Target, an ArsR-family DNA-binding transcriptional regulator from Peptococcus (possibly one domain of it): MPQIKNHARTLTLSEKDIPFRQMAETLKLLGNANRLMILSILADSPQSVTAIHQLINESTKLSQSSLSQHLALLRAYKIVNFKKHGQRATYYISNDRIIELLKALEAFNSSQE

Starting design, an 81-residue minibinder: DDFLDLSPDLLEDILNGDADAIVRRLALIYEDYQIYQAETGLPPPTAEDVFAALVDENEVFRRAVARNPDAIRAGVARLDQ

Here is the predicted structure of the unmutated complex.
């Protein structure tokens, strides 16, 4: 019996690979040490903006301007939001799935020991 | 340094946006500035104060503004009205 068989099946991603683009955008958002620190702080508990700033500055130097830009970016992606109480505001994680991603990343890094 | 840690694709949205998109991103940043100033007892910032700070410290934002400075400045002024 002659054999006429393609001997490879190639799994190709379609030109519309929207799920992978969205995953890549999420990873790019998380690919910043200051943003990861902000998220870690808020995963522990909601915080005022000055409390976030003080906690970050124990580890690194971050300007108020840079903090505000990071928080705005996290709000634009609906990962973080704030709730006002008079003249004060409390920042919090508005998509708690991010907490699971942070835990998975920490576990991955620990497994490299 | 940390504002330069934004990924190129996230910065590309700012760089490739029209003047209205840039002003909308600035308006979002402006809210977070207002919260910080209010909490520290400082005078509330204007949107022009925030715009000037971003132009001064962020080369990517500075280049995006340079492509259409008059429309962006008009949009910034409108945020303070």
């Amino acid at each position: 019996m002659p054999q006429i068989k393609n001997h490879a099946r190639t799994l190709t991603l379609s030109e519309k690979d929207i799920p992978f683009r969205q995953m890549a955008e999420t990873l790019k958002l998380l690919g910043n040490a200051n943003r990861l620190m902000i998220l870690s702080i808020l995963a522990d508990s909601p915080q005022s903006v000055t409390a976030i700033h003080q906690l970050i500055n124990e580890s690194t130097k971050l300007s108020q301007s840079s903090l505000s830009q990071h928080l705005a970016l996290l709000r634009a992606y609906k990962i973080v939001n704030f709730k006002k109480h008079g003249q004060r505001a409390t920042y919090y994680i508005s998509n708690d799935r991010i907490i699971e991603l942070l835990k998975a990343l920490e576990a991955f890094n620990s497994s490299q020991e | 340094d940390d504002f330069l840690d934004l990924s190129p694709d996230l910065l590309e949205d700012i760089l490739n946006g029209d003047a209205d998109a840039i002003v909308r991103r600035l308006a979002l940043i402006y809210e977070d500035y207002q919260i910080y100033q209010a909490e520290t007892g400082l005078p509330p910032p204007t949107a022009e104060d925030v715009f000037a700070a971003l132009v001064d410290e962020n080369e990517v934002f500075r280049r995006a503004v340079a492509r259409n400075p008059d429309a962006i400045r008009a949009g910034v002024a409108r945020l303070d009205q």

The site centered on the target's helical stretch from Gln64 to Tyr77, flanked on one side by Ser48, Val49, Thr50, His53 and the strand residues Phe82, Ala89 and Tyr91, and on the other by Lys28 and Leu29. The binder laid its second helix across this surface, with further contacts from its opening loop and its first and third helices. Every structure and outcome here is a computer prediction, not an experimental measurement. Each variant was made from the best design so far, called the working design, and compared with it.

The first variant changed isoleucine 29 to phenylalanine and glutamate 39 to arginine, and it ranked far lower. In the binder's second helix, Ile29 had rested on the target's Gln69 and Ala72, while Glu39 hydrogen-bonded to Ser48, Thr50 and nearby backbone. No reliable pose emerged. Arginine cannot accept hydrogen bonds as a carboxylate does, and phenylalanine adds bulk, so either could have been responsible.

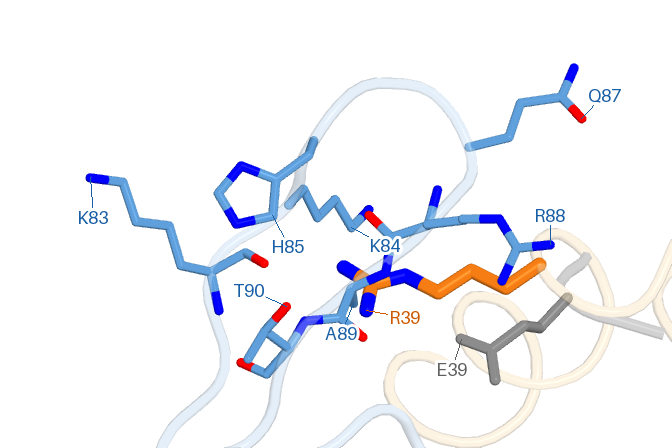
Glutamate 39 to arginine, overlaid on the earlier pose near the target's Lys83 to His85 and Gln87 to Thr90, with the old side chain gray, the new one orange and target residues blue. Here and below, any dashes link polar atoms that lie close in one sampled model; the text counts only contacts that most of the models share.

Changing leucine 54 to methionine and glutamate 57 to arginine, both in the third helix, left the ranking about level. Met54 only grazed the target's Gln69, where leucine had packed, and Arg57 gave up the glutamate's hydrogen bonds to Ser65 and Gln69. Those bonds appeared dispensable. The starting design was kept.

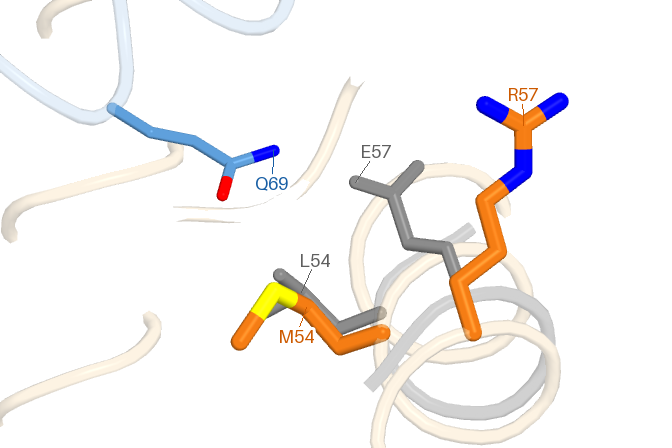
Leucine 54 to methionine and glutamate 57 to arginine by the target's Gln69, with the old binder overlaid on the new pose.

Glutamate 39 to methionine with leucine 54 to lysine was predicted to impair binding severely. The complex could not be modelled with confidence. Methionine lacked the carboxylate that had engaged the target's Ser48 and Thr50, and lysine brought a charge to the packing position beside Gln69.

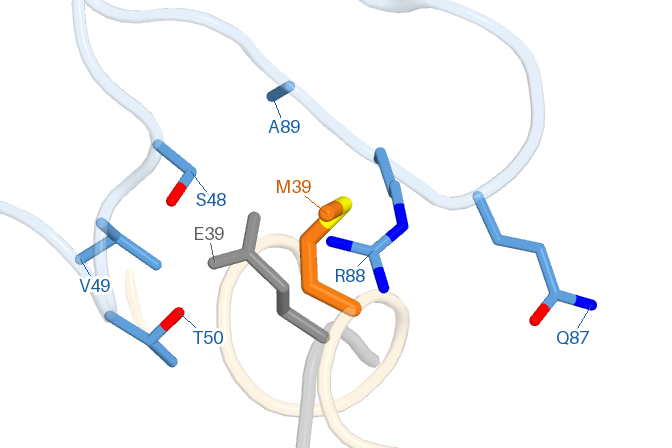
Glutamate 39 to methionine, overlaid on the earlier pose near the target's Ser48, Val49 and Thr50.

Leucine 6 to valine with leucine 54 to valine ranked higher and became the working design. In the opening loop, Val6 packed against the target's Leu73, which leucine had only brushed, while Val54 stayed on Gln69. The binder's Leu4 also gained packing on Gln69 and His70, and its Leu10 a backbone hydrogen bond to Tyr77. The smaller side chains may have let this end of the binder settle closer.

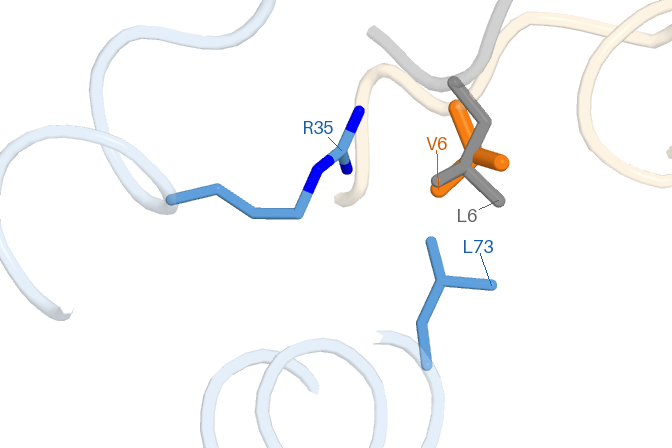
Leucine 6 to valine near the target's Arg35 and Leu73.

Tyrosine 33 to phenylalanine and tyrosine 36 to leucine, in the second helix, ranked much lower. Phe33 still lay on the target's Ser65 and Ser68 but had no hydroxyl to bond with Ser65. Leu36 kept Val49 and Gln64 but lost Leu67 and all contact with His53, including the hydrogen bond. This partly polar surface probably suited tyrosine's combination of ring and hydroxyl.

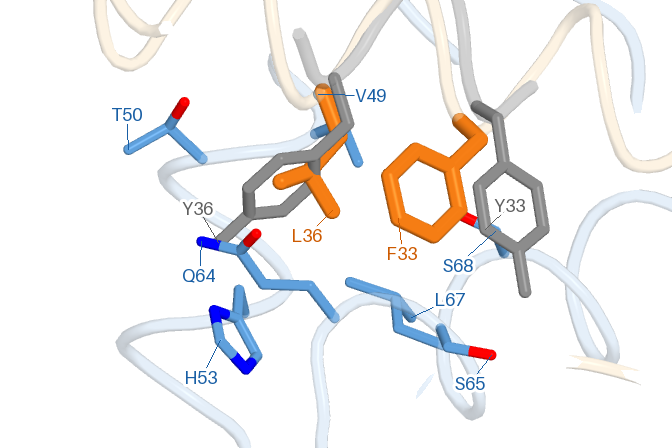
Tyrosine 33 to phenylalanine and tyrosine 36 to leucine among the target's Val49, His53, Gln64, Ser65, Leu67 and Ser68.

Replacing leucine 4 with lysine and isoleucine 35 with leucine was predicted to impair binding. Leu4 had touched the target's Asn32, Ser66, Gln69 and His70, whereas Lys4 found no lasting partner. Leu35, in the second helix, stayed on Phe82, Ala89 and Tyr91 but traded Val49 for Lys84. Isoleucine's branching may have fitted that hydrophobic patch better, though the two effects were not separated.

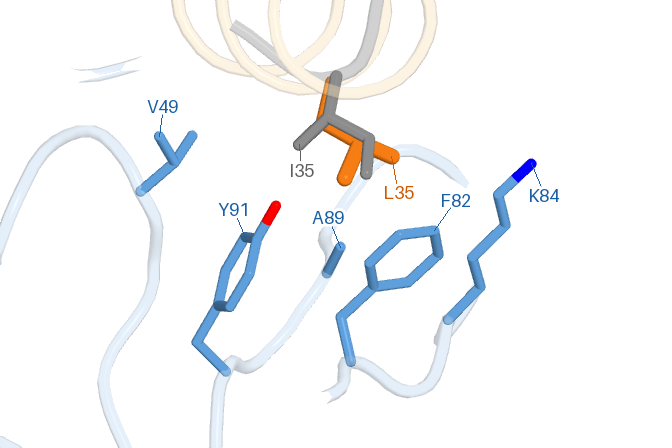
Isoleucine 35 to leucine with the target's Val49, Phe82, Lys84, Ala89 and Tyr91.

Alanine 38 to tyrosine with glutamate 39 to glutamine made little difference to the ranking and was not kept. Tyr38 packed on the target's Gln87, which alanine had scarcely reached. Gln39 lost the hydrogen bonds to Ser48 and Thr50, but stayed on Val49 and bonded to the backbone of Ala89. A neutral polar group could apparently serve here, at least alongside the new tyrosine.

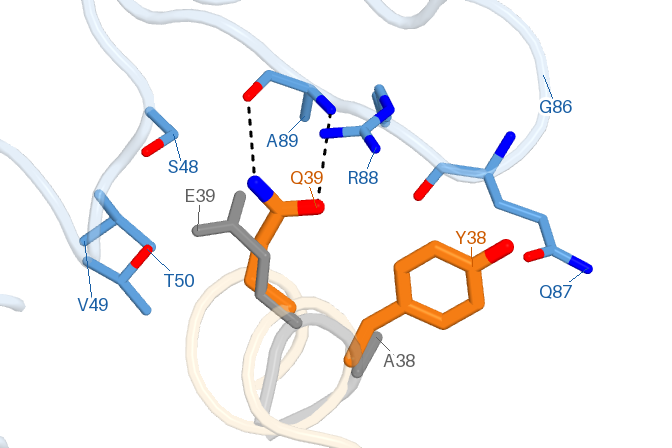
Alanine 38 to tyrosine and glutamate 39 to glutamine near the target's Ser48 to Thr50 and Gly86 to Ala89.

With glutamate 31 changed to phenylalanine and tyrosine 36 to valine, the variant ranked far lower. Its placement on the target was uncertain. Phenylalanine could not reproduce the salt bridge from Glu31, in the second helix, to the target's Arg75, and valine was probably too short to span Val49, His53, Gln64 and Leu67.

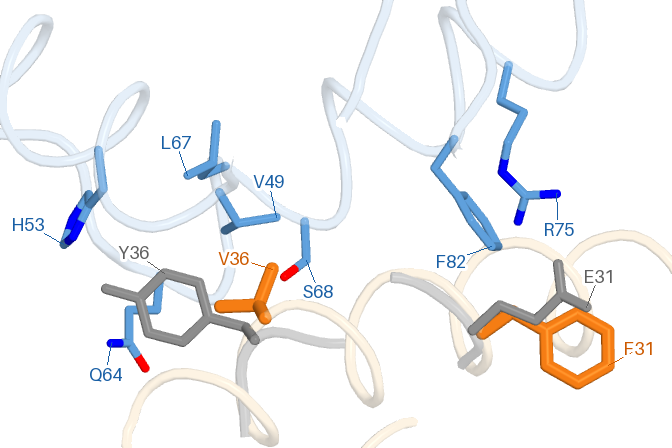
Glutamate 31 to phenylalanine and tyrosine 36 to valine near the target's Val49, His53, Leu67, Arg75 and Phe82.

Aspartate 32 to lysine with valine 54 to histidine was predicted to impair binding greatly. Asp32 had sat mid-interface against the target's Ser68, Leu71 and Ala72, forming a salt bridge with Arg75 and a hydrogen bond with Tyr91. No dependable pose was found, but lysine would be expected to repel Arg75. The effect of histidine beside Gln69 could not be told apart.

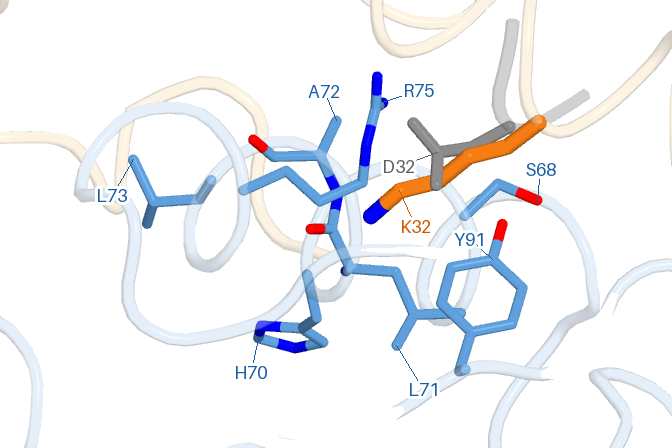
Aspartate 32 to lysine, overlaid on the earlier pose near the target's Ser68, Leu71, Ala72, Arg75 and Tyr91.

The variant carrying leucine 10 to asparagine and aspartate 32 to valine ranked lower. Leu10, in the first helix, had nestled among the target's Lys28, Leu29, Leu73 and Tyr77, and the polar asparagine made no stable contact. Val32 still packed on Ser68 and Leu71 but could not bond to Arg75 or Tyr91. Each substitution plausibly mismatched the chemistry of its site.

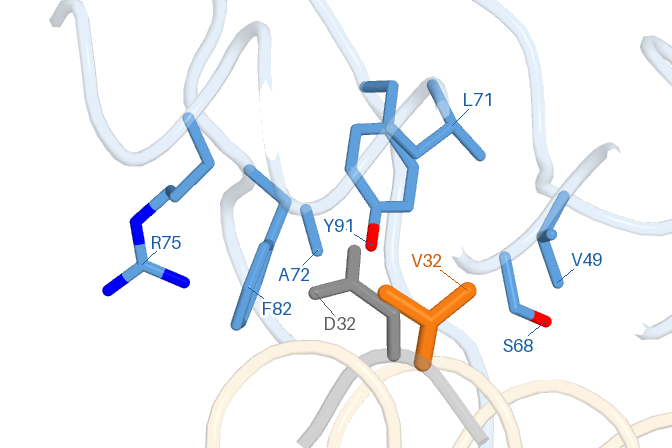
Aspartate 32 to valine facing the target's Ser68, Leu71, Arg75 and Tyr91.

Leucine 10 to tyrosine with glutamate 39 to leucine ranked far lower. Tyr10 made only a backbone hydrogen bond to the target's Lys28, suggesting that the ring did not fit where leucine had. Leu39 touched Thr50 without hydrogen bonding, and the binder's Asp9 lost its salt bridge to Lys28.

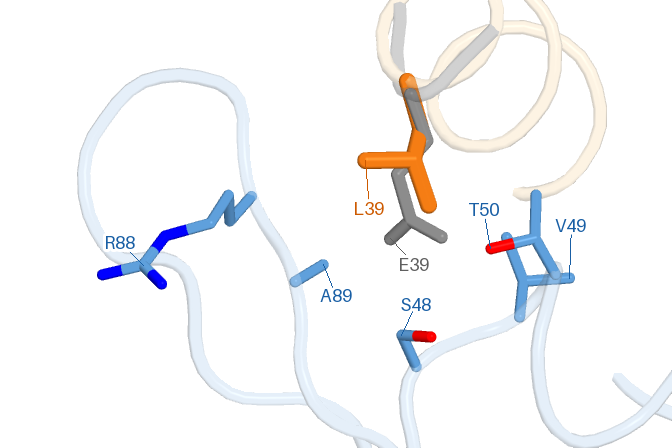
Glutamate 39 to leucine beside the target's Ser48, Val49 and Thr50.

For aspartate 32 to phenylalanine with valine 54 to arginine, the prediction was sharply impaired binding. The binder took up no convincing position. A large uncharged ring had replaced a partner of the target's Arg75 and Tyr91, and a long charged side chain had replaced the valine on Gln69; either might have disrupted the fit.

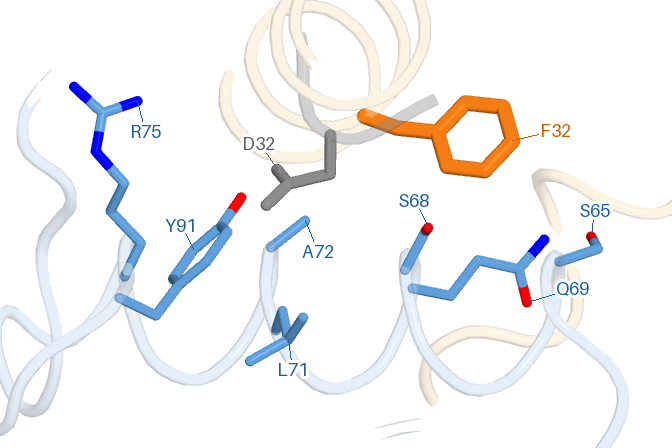
Aspartate 32 to phenylalanine near the target's Ser68, Leu71, Ala72, Arg75 and Tyr91.

Substituting valine 6 to isoleucine and glutamate 39 to valine lowered the ranking. Ile6 packed on the target's Leu73 as before. Val39 kept the packing on Val49 and Thr50 but made no hydrogen bonds, so the loss of polarity there was the likelier cause.

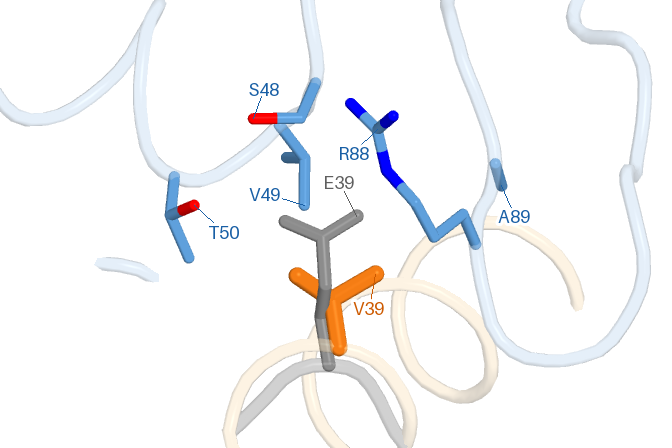
Glutamate 39 to valine against the target's Ser48, Val49 and Thr50.

Phenylalanine 3 to tyrosine with aspartate 32 to threonine was predicted to impair binding. Tyr3, in the opening loop, reached the target's Gln69 and Leu73, where phenylalanine had held no contact, but the binder's Leu4 came off Gln69 and His70. Thr32 packed on Ser68 and Leu71 without bonding to Arg75 or Tyr91, suggesting that a hydroxyl could not stand in for the carboxylate.

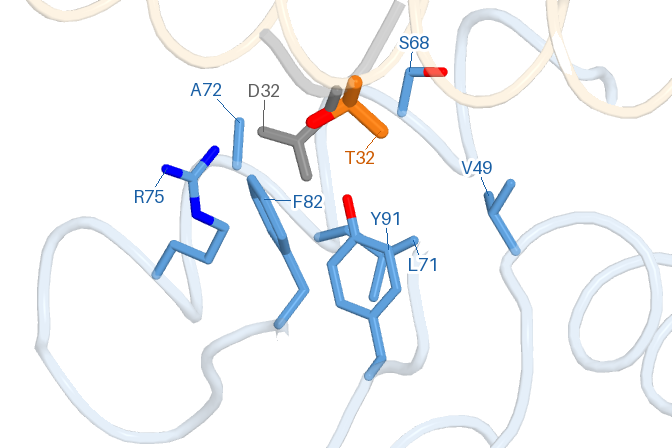
Aspartate 32 to threonine near the target's Ser68, Leu71, Arg75 and Tyr91.

Leucine 4 to aspartate with leucine 10 to isoleucine ranked about the same, and the working design stood. Ile10 preserved the packing on the target's Lys28, Leu29, Leu73 and Tyr77, though not the backbone bond to Tyr77. Asp4 only skimmed Asn34 and His70, so Leu4's contacts seemed not to be essential.

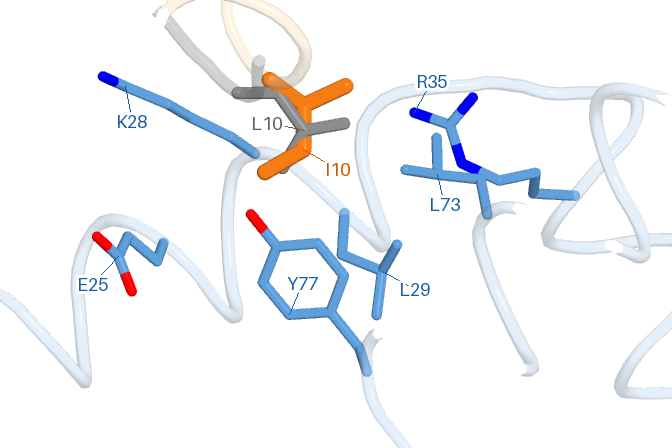
Leucine 10 to isoleucine among the target's Lys28, Leu29, Leu73 and Tyr77.

Phenylalanine 3 to proline with leucine 11 to tyrosine was predicted to improve binding, and both were carried into the working design. Tyr11, in the first helix, packed on the target's Leu73, which leucine had hardly met. Pro3 made only glancing contact with Asn32 and His70. The added packing may have helped, as may a stiffer loop.

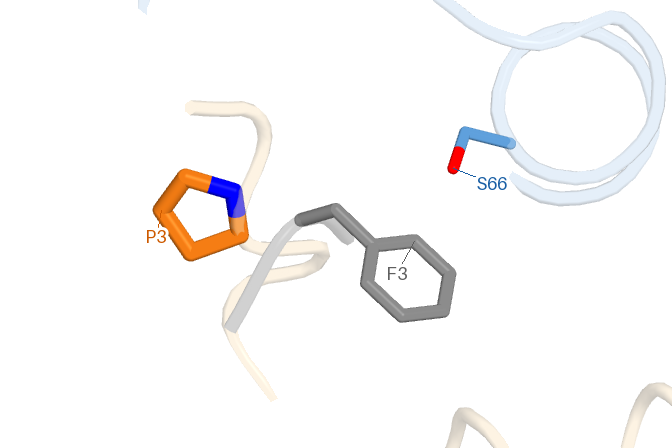
Phenylalanine 3 to proline near the target's Ser66.

Tyrosine 11 to leucine with valine 54 to alanine ranked much lower. Leu11 lost hold of the target's Leu73, as did the binder's Leu10, and Ala54 was barely within reach of Gln69. Both smaller side chains reduced packing, but because earlier designs had tolerated Leu11, the reversal alone may not explain so large a drop.

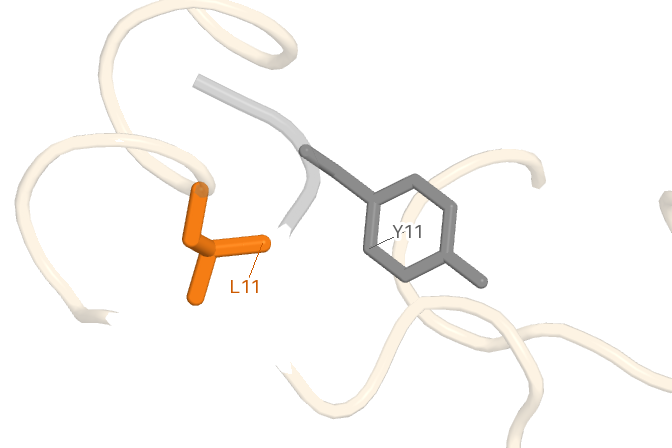
Tyrosine 11 to leucine, with the old binder overlaid on the new pose and no target residue close enough to be drawn.

The best design overall carried phenylalanine 3 to proline, leucine 6 to valine, leucine 11 to tyrosine and leucine 54 to valine. It ranked far higher than the start, with a confidently predicted interface.

Final design: DDPLDVSPDLYEDILNGDADAIVRRLALIYEDYQIYQAETGLPPPTAEDVFAAVVDENEVFRRAVARNPDAIRAGVARLDQ

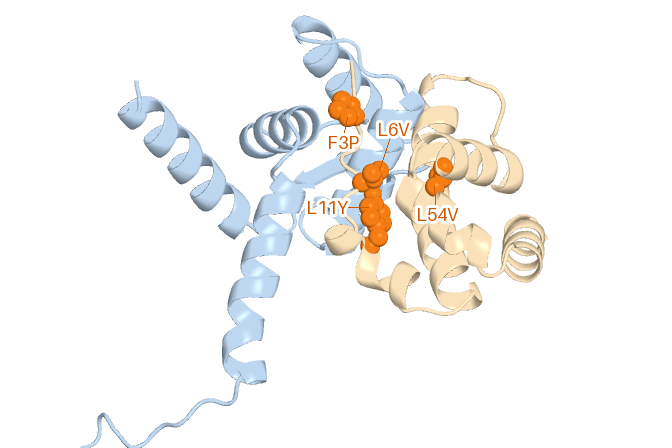
The final complex, with the target pale blue, the binder pale orange and the side chains that differ from the start as orange spheres.

Substitutions always came in pairs, so preferences at single positions remained inferences. The predictions favored an intact second helix on the binder: Asp32 and Glu31 facing the target's Arg75, Ile35 on the patch of Val49, Phe82, Ala89 and Tyr91, and tyrosines at 33 and 36 bonding to Ser65 and His53. Binder position 39 did best with a hydrogen-bond acceptor, glutamate or possibly glutamine. Around the target's Leu73, the predictions favored hydrophobic packing from valine at binder position 6, leucine or isoleucine at 10 and tyrosine at 11, with proline at 3 in the adjoining loop. Valine at 54 suited the target's Gln69, while binder position 57 appeared tolerant. They argued against losing the carboxylate at 32, shrinking Tyr36, putting a hydrophobic or positive side chain at 39, or placing a polar or bulky aromatic one at 10.